Q: The bacterial large ribosomal subunit protein uL24 has a lone phenylalanine, set on a strand in a site rich in lysine and arginine. What suits a nanobody against that surface?

The target sequence is: MRLKKGDKVFVITGKERGKSGTIVRVLPRENLVILEGMNLVKRHRRPGARNRKGQIVERAMPVHASNVQVLDPKSGKPTRIKIVRGKDGARERVAVRSGQALK

The starting nanobody is: QVQLQESGGGLVQPGGSLRLSCAASGFDFRYFIMYWVRQAPEKGLEWVSTISWDGNDTYYKDSVKGRFTVSRDNAKNTLYLQMNSLKPEDAAQYYCAKADVDGDPDDDDNLSRGQGTQVTVSS

Structure prediction before any mutation:
């Protein structure tokens, strides 16, 4: 998983495409991320039967990592990430768009 | 129906200031990164500034850094560009833009933008 908690991302495909948000949780095994502040899921509850109220309940939902891009630190535009090795052998995330390191 | 309407352009002398506004409707403005781009005659679109959905992060083309300030008011669905110390090279049609979902924000086909507002800088 190249994405981390705290990354600012742009949703490049899917129902919420075009929106942006901050990653609040990464699910690496499922290759999913959870974005803050998005209304990603709407559920209807049927009134008068088993449910006490018929409301849409909006919740954050996981988004697949391939459906988002991080924001380039120089321009704030969406960018792909590449992994490079520094002098000390540490892996570093670098924005493809600007060549600048991500935190 | 995404609608973006720019205003505030005009004619100014070098060193002058203008404040551009962009009224947004037809989408939930508070969830979208917004851009300012500009187009001079004989040139393609040129990125000027980016602002995050919450207004907390701003980004500028190097040639305008320190002179231009982007801001937004999500309660009013409005984007702003304060332009100070204007130069002849800043003359262009200015557009506010929201990236569409399928592409690079520098691609005209992938930006929802308004009709623009003209900025003219003449001595």
């Amino acid at each position: 998983m190249r994405l981390k908690k705290g990354d600012k991302v742009f949703v490049i495909t899917g129902k919420e495409r075009g929106k942006s948000g901050t990653i609040v949780r990464v699910l690496p095994r499922e290759n999913l991320v959870i974005l803050e502040g998005m209304n990603l899921v709407k559920r209807h509850r049927r009134p008068g039967a088993r449910n006490r109220k018929g409301q849409i309940v909006e919740r954050a939902m996981p988004v697949h990592a391939s459906n988002v891009q991080v924001l380039d630190p120089k321009s704030g535009k969406p960018t792909r990430i590449k992994i490079v090795r520094g002098k000390d052998g540490a892996r570093e995330r670098v924005a493809v768009r600007s060549g600048q390191a991500l935190k | 129906q995404v609608q973006l309407q720019e205003s505030g352009g005009g004619l100014v002398q070098p060193g002058g200031s203008l404040r551009l506004s962009c009224a947004a409707s037809g989408f939930d403005f508070r969830y979208f990164i917004m851009y300012w781009v500009r187009q001079a005659p004989e040139k393609g679109l040129e990125w000027v500034s980016t602002i995050s959905w919450d207004g907390n992060d701003t980004y500028y083309k190097d040639s305008v850094k320190g002179r231009f300030t982007v801001s937004r008011d999500n309660a009013k669905n409005t984007l702003y560009l304060q332009m100070n110390s204007l130069k002849p090279e800043d003359a262009a049609q200015y557009y506010c833009a929201k990236a569409d979902v399928d592409g690079d924000p520098d691609d005209d086909d992938n930006l929802s933008r308004g009709q623009g507002t003209q900025v003219t800088v003449s001595s």

A: Single replacements in the nanobody show its preferences, with each mutant compared against the parent sequence, the best design up to that point. All structures and effects on binding here are computed predictions, not measurements. Numbering runs sequentially along each chain and follows no antibody scheme.

Q: Is Ala99→Leu, in CDR3, a gain-of-affinity replacement?

A: Yes, predicted affinity improves. Alanine only grazes the target's Phe10 and Gly18, whereas leucine rests against its Phe10 and Pro78, probably covering a hydrophobic patch that a methyl group cannot. Further along CDR3, Val101 gains a backbone hydrogen bond to target Arg17, Pro105 moves from target Lys77 to Ile12, and Asp106 forms a salt bridge with target Arg80. Leu99 joins the parent sequence.

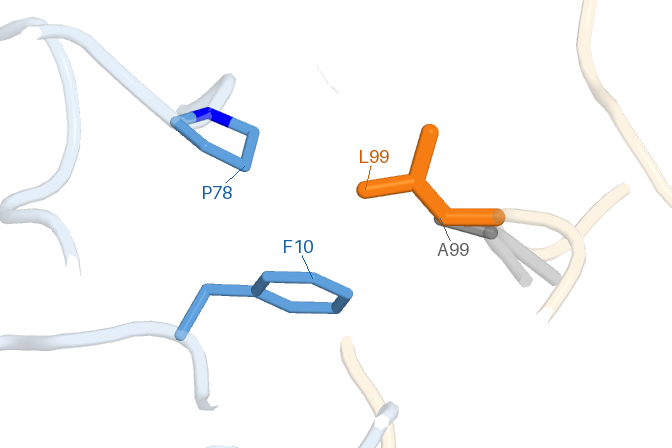
Ala99→Leu is shown with the old side chain in gray, the new one in orange, and target Phe10 and Pro78 in blue. In every panel, a dashed line is a polar contact in that particular model; the description keeps to bonds found in a majority of the models.

Q: How does Thr50→Gln, in CDR2, stack up against the parent sequence?

A: Behind it in predicted binding. Threonine hydrogen-bonds to the backbone of target Ser75 and lies against Gly76. Glutamine bonds to both backbones, but among other shifts, the nanobody's framework Trp47 loses contact with target Ser75 and Lys77. The longer side chain may disturb the close fit around this loop.

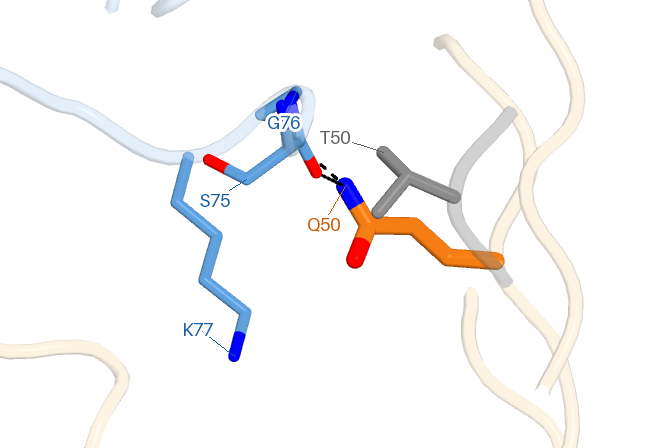
Thr50→Gln is shown beside target Ser75, Gly76 and Lys77.

Q: Consider Asp102→Trp in CDR3. Does it raise, lower or preserve binding?

A: It lowers predicted binding. Aspartate hardly reaches target Arg17, while tryptophan meets target Ile12 and Gln69 and hydrogen-bonds to the latter. CDR3 also gains contacts with target Lys77, but the nanobody's Tyr31 and Val101 lose their hydrogen bonds to target Gly37 and Arg17, respectively. Accommodating the large ring seems to cost more than it returns.

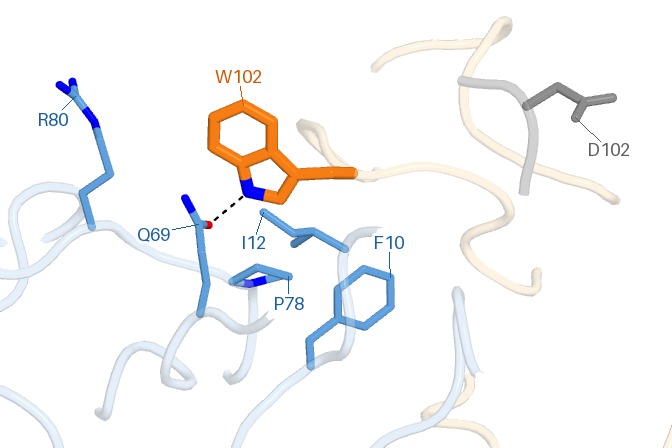
Asp102→Trp is shown near target Phe10, Ile12 and Gln69, with the old binder laid onto the new pose.

Q: Does Trp53→Leu, in CDR2, bring a gain in affinity?

A: No, predicted affinity falls sharply. Tryptophan spreads across the target's strand residues Lys8, Ser20, Gly21 and Thr22. The mutant cannot be placed reliably on the target, so its contacts are unknown. A broad, flat ring plausibly suits the shallow surface over a glycine better than a branched side chain does.

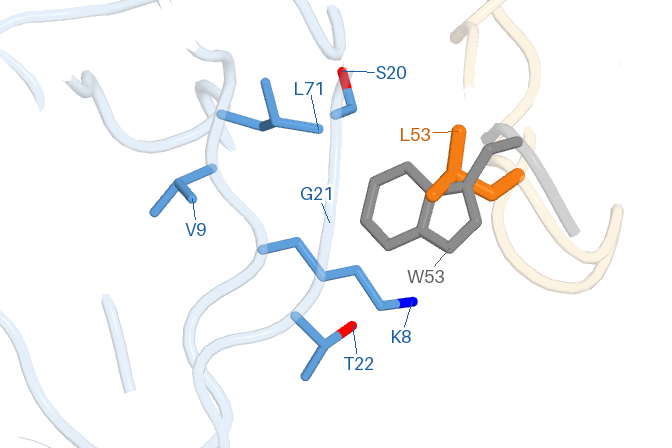
Trp53→Leu is shown with target Lys8, Ser20, Gly21 and Thr22.

Q: Where does Asp102→Pro stand against the parent sequence?

A: Ahead of it in predicted binding. A marginal contact with target Arg17 gives way to packing against target Phe10 and Ile12, suggesting that a compact nonpolar residue suits this patch. The nanobody's Tyr35 gains a hydrogen bond to the backbone of target Gly76, and its Asp104 pairs with target Lys77 and Arg97, although its Val101 and Pro105 let go of target Arg17 and Ile12. Pro102 is carried forward with Leu99.

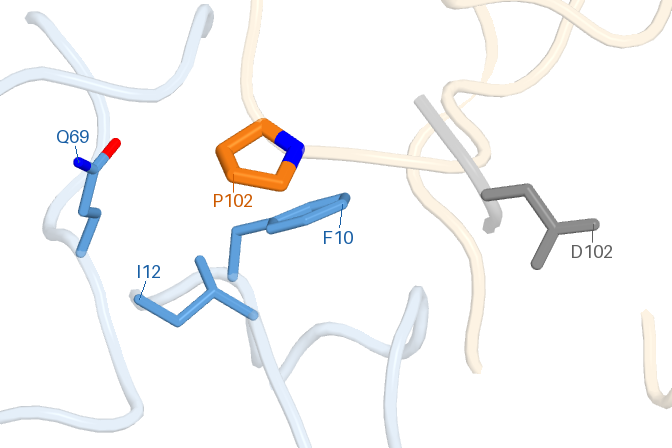
Asp102→Pro is shown near target Phe10, Ile12 and Gln69, with the old binder laid onto the new pose.

Q: Take Asp106→Ile, also in CDR3. Is binding raised, lowered or preserved?

A: It is predicted to be much lower, and no dependable bound arrangement emerges. In the parent sequence this aspartate only brushes target Lys77, so its direct contacts do not explain the loss. It may help through its negative charge near a basic surface, or by shaping the loop.

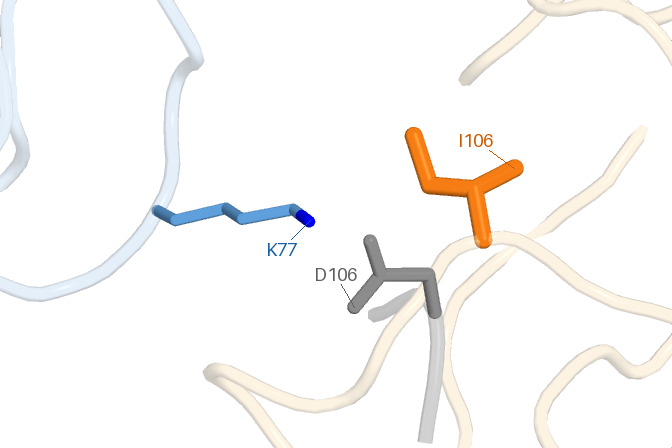
Asp106→Ile is shown beside target Lys77.

Q: Is Tyr35→Val, in CDR1, a gain-of-affinity replacement?

A: No, it greatly reduces predicted affinity. Tyrosine hydrogen-bonds to the backbone of target Gly76, while valine makes no lasting contact. Despite some new packing elsewhere, the nanobody's Trp47 leaves target Ser75 and Lys77, and its Thr50 loses the bond to Ser75. The long aromatic side chain may support this whole group of contacts.

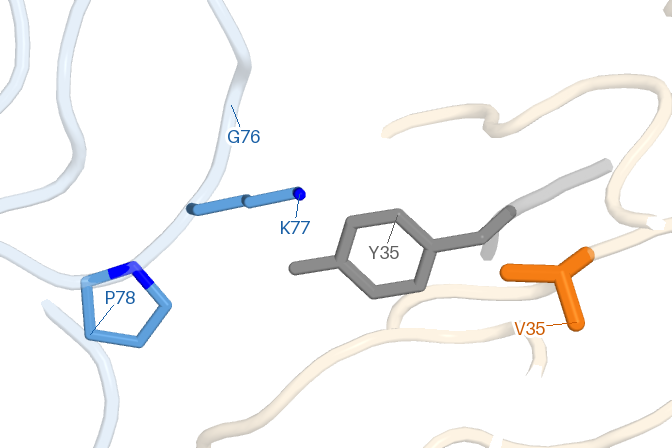
Tyr35→Val is shown with target Gly76, Lys77 and Pro78.

Q: How does the Thr58→Lys mutant, in CDR2, compare with the parent sequence?

A: Roughly level in predicted binding. Neither side chain keeps in contact with the target, which probably explains why the added charge matters little. Threonine stays.

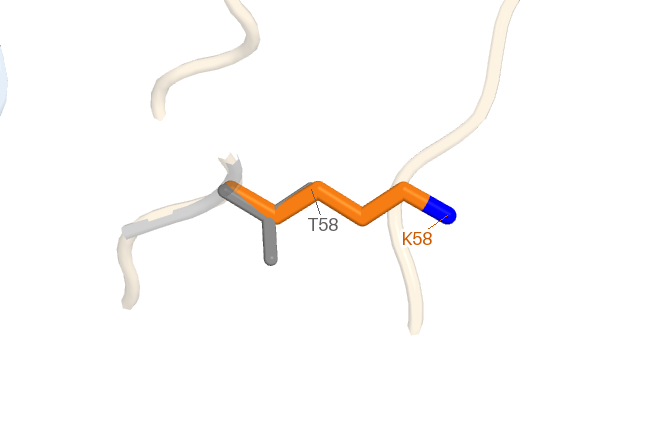
Thr58→Lys is shown with no target residue close enough to draw.

Q: Consider Ile33→Leu in CDR1. Does it raise, lower or preserve binding?

A: It raises predicted binding. Both isomers sit against target Ser20 and Leu71, and the only other change is that the nanobody's Trp53 loses touch with target Thr22. The contacts do not explain the gain, though leucine's different branching may fit more comfortably. Leu33 joins Leu99 and Pro102 in the parent sequence.

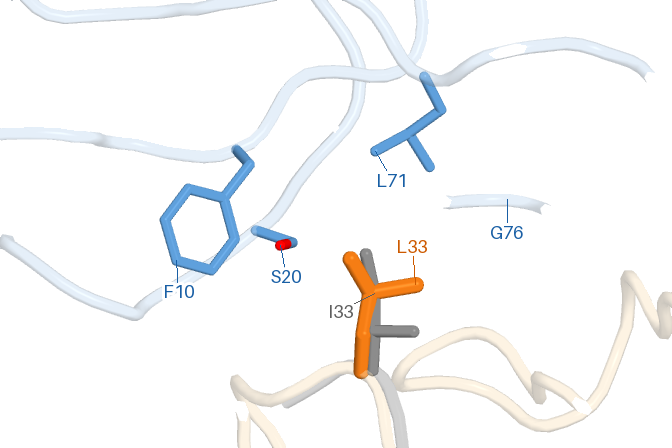
Ile33→Leu is shown among target Phe10, Ser20, Leu71 and Gly76.

Q: Does the neighbouring replacement Phe32→Asp improve affinity?

A: No, predicted affinity drops steeply. Phenylalanine lies along target Gly18 and Lys19, whereas aspartate merely skims Gly18 and forms no salt bridge with the lysine. A lysine offers a long hydrocarbon stem as well as a charge, and nonpolar packing appears to be what counts here.

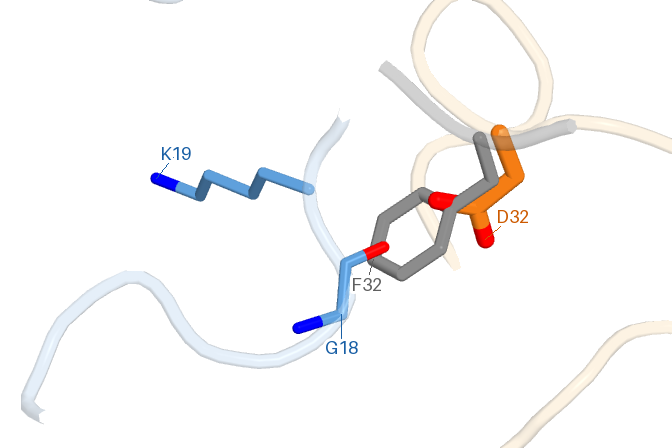
Phe32→Asp is shown beside target Gly18 and Lys19.

Q: How does Phe32→Ile stack up against the parent sequence?

A: About even in predicted binding. Isoleucine gives up target Gly18 but still leans on Lys19, suggesting that this position needs hydrophobic contact more than an aromatic ring. The parent sequence keeps Phe32.

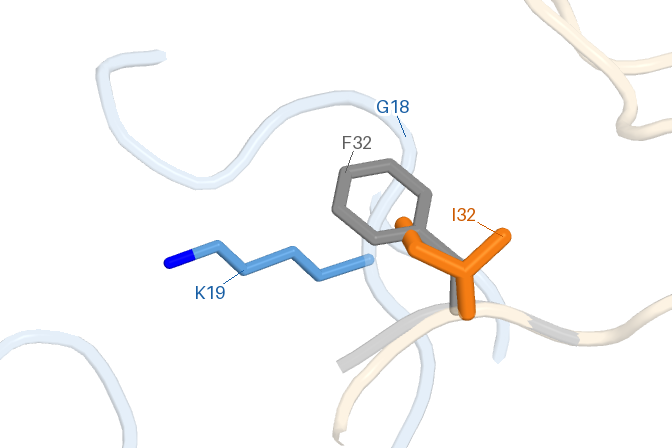
Phe32→Ile is shown beside target Gly18 and Lys19.

Q: Back in CDR2, does Thr50→Val raise, lower or preserve binding?

A: It lowers predicted binding greatly. Valine has nearly threonine's shape, with a methyl in place of the hydroxyl, so it cannot hydrogen-bond to the backbone of target Ser75 and scarcely meets that residue. The nanobody also loses the Tyr35 bond to target Gly76, and the packing of its Trp47 and Asp57 against target Ser75 and Lys8, respectively. The similarity in size points to the hydroxyl as the important feature.

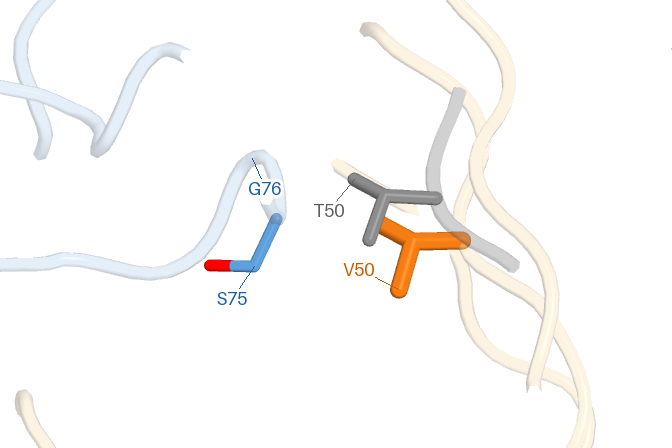
Thr50→Val is shown beside target Ser75 and Gly76.

Q: Is Tyr59→Gln, also in CDR2, a gain-of-affinity replacement?

A: No, it reduces predicted affinity. Tyrosine covers Pro73, Ser75 and Gly76 of the target loop, while glutamine meets its Lys74 and Ser75. Aromatic rings often stack well on proline and exposed backbone, and a flexible amide is probably a poor substitute.

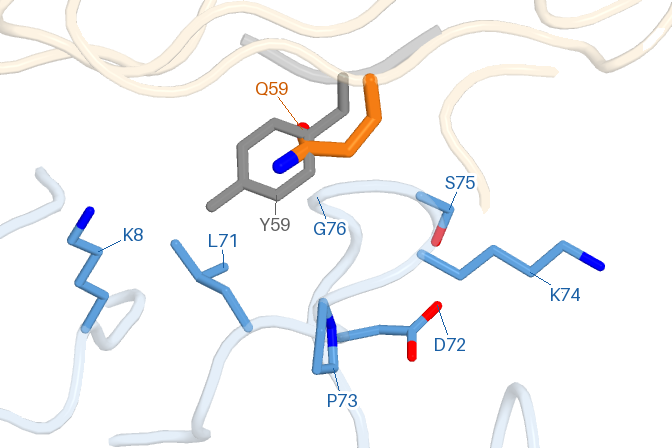
Tyr59→Gln is shown along target Pro73, Lys74, Ser75 and Gly76.

Q: How does Pro102→Val, in CDR3, compare with the parent sequence?

A: Roughly level in predicted binding. Proline now rests on target Phe10 and Pro78, and valine keeps both while adding Ile12 and Gln69. Touching more residues brings no clear benefit, and either compact nonpolar side chain seems adequate. Proline stays.

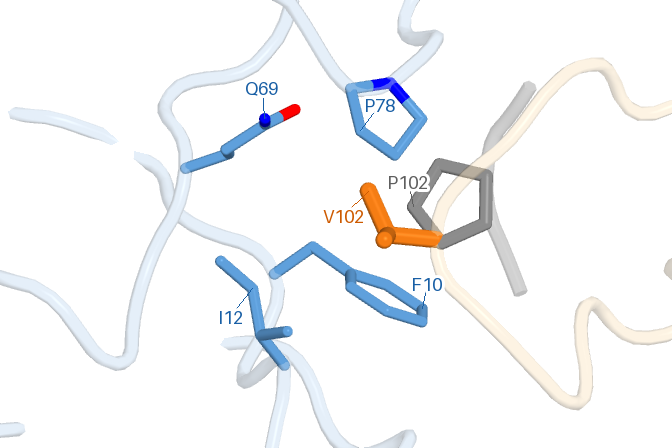
Pro102→Val is shown among target Phe10, Ile12, Gln69 and Pro78.

Q: Consider Thr50→Tyr. Is binding raised, lowered or preserved?

A: It is predicted to be far lower, with no trustworthy placement on the target. Tyrosine has a hydroxyl too, but carries it on a ring that is probably too large for the space threonine occupies beside target Ser75 and Gly76.

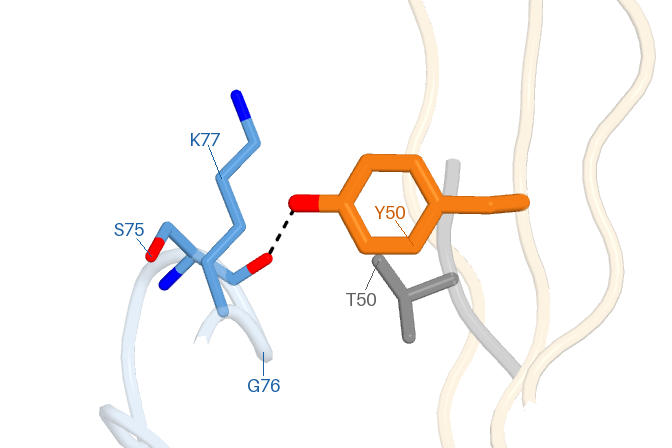
Thr50→Tyr is shown with target Ser75, Gly76 and Lys77.

Q: Does Tyr59→Ile bring a gain in affinity?

A: No, predicted affinity is much weaker. Like glutamine, isoleucine touches target Lys74 and Ser75 and abandons Pro73 and Gly76, although the nanobody's Trp53 regains target Thr22. Hydrophobicity alone apparently cannot replace the tyrosine's flat face.

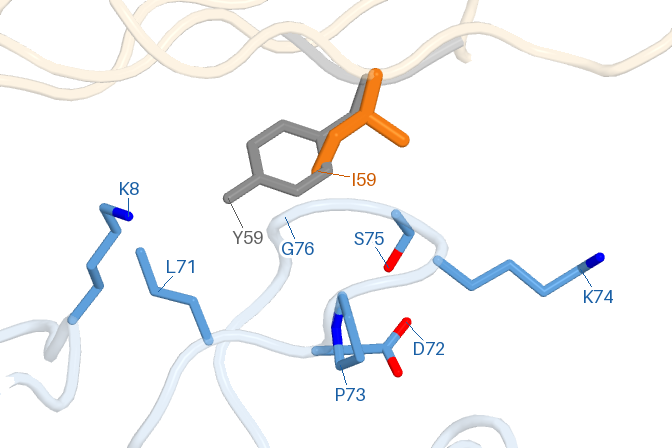
Tyr59→Ile is shown along target Pro73, Lys74, Ser75 and Gly76.

Q: Where does Thr50→Asn stand against the parent sequence?

A: About level in predicted binding, so threonine stays. Asparagine keeps the hydrogen bond to the backbone of target Ser75, consistent with a need for a small, neutral donor. The nanobody's Tyr35 trades its bond to target Gly76 for contact with Lys77, and its Leu33 reaches target Pro78, perhaps offsetting packing lost by its Trp47 and Asp57. That Tyr35 bond therefore seems dispensable in some settings.

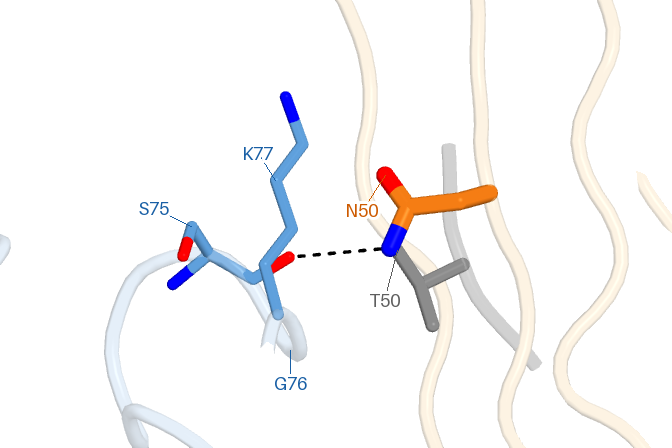
Thr50→Asn is shown with target Ser75, Gly76 and Lys77.

Q: Does Thr50→Glu raise, lower or preserve binding?

A: It lowers predicted binding severely, leaving the bound arrangement uncertain. Despite the target's nearby lysines, threonine's hydrogen-bond partner is the backbone of target Ser75. Glutamate is longer and, when charged, cannot donate a hydrogen bond, which probably makes it a poor match.

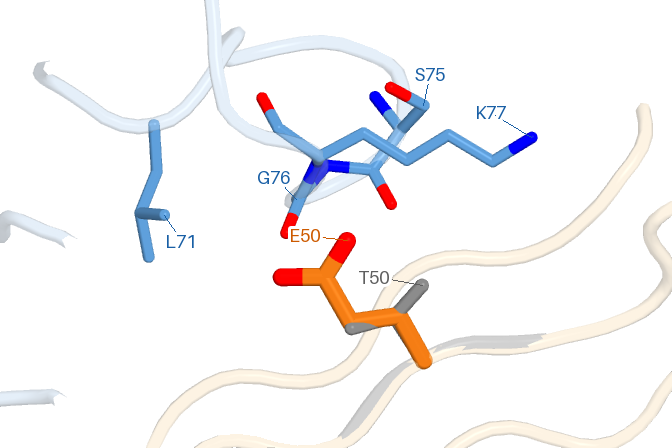
Thr50→Glu is shown near target Ser75, Gly76 and Lys77, with the mutant laid onto the earlier design's pose.

Q: Is Leu33→Phe, in CDR1, a gain-of-affinity replacement?

A: No, it greatly reduces predicted affinity. Phenylalanine retains leucine's contacts with target Ser20 and Leu71 and adds Gly76, so the contacts alone do not account for the drop. The larger, rigid ring may crowd the interface.

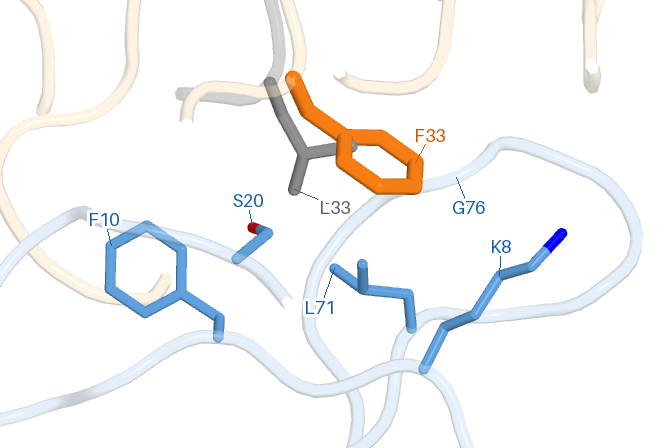
Leu33→Phe is shown among target Phe10, Ser20, Leu71 and Gly76.

Q: Which design comes out best overall?

A: The one combining Ile33→Leu, Ala99→Leu and Asp102→Pro. Its predicted binding is far better than the starting nanobody's, and its interface is modelled with confidence.

Its sequence is: QVQLQESGGGLVQPGGSLRLSCAASGFDFRYFLMYWVRQAPEKGLEWVSTISWDGNDTYYKDSVKGRFTVSRDNAKNTLYLQMNSLKPEDAAQYYCAKLDVPGDPDDDDNLSRGQGTQVTVSS

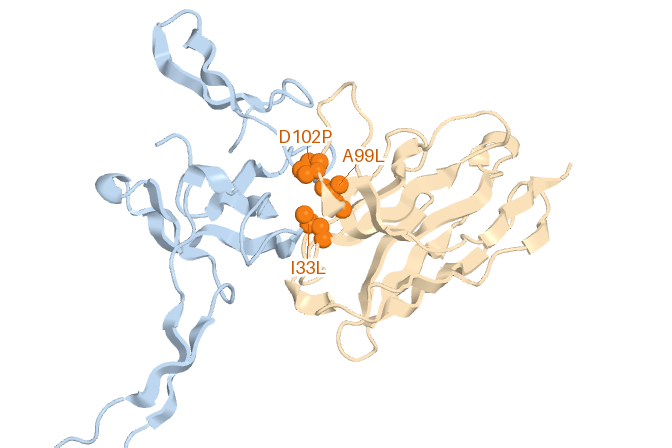
The whole final complex is shown with the target in pale blue, the binder in pale orange, and the binder's Leu33, Leu99 and Pro102 side chains as orange spheres.

Q: What does this target want from a binder?

A: The predictions favor nonpolar cover for the target's Phe10 and Pro78, from leucine at binder position 99 and a compact proline or valine at 102. Along the target's strands, they favor a hydrophobic residue at binder position 32, leucine at 33 and tryptophan at 53. Against the target loop from Pro73 to Lys77, they favor tyrosines at binder positions 35 and 59 and a small, neutral hydrogen-bond donor, threonine or asparagine, at 50.

Acidic residues complement the basic surface: in the best design the binder's Asp57, Asp62 and Asp109 pair with target Lys8, Lys74 and Lys77, respectively, though no mutant tests those pairs. The binder's Asp106 also appears worth keeping. The predictions argue against large rings at binder positions 33, 50 and 102, negative charge at 32 or 50, a long or purely nonpolar side chain at 50, and giving up the aromatic residues at 35, 53 and 59.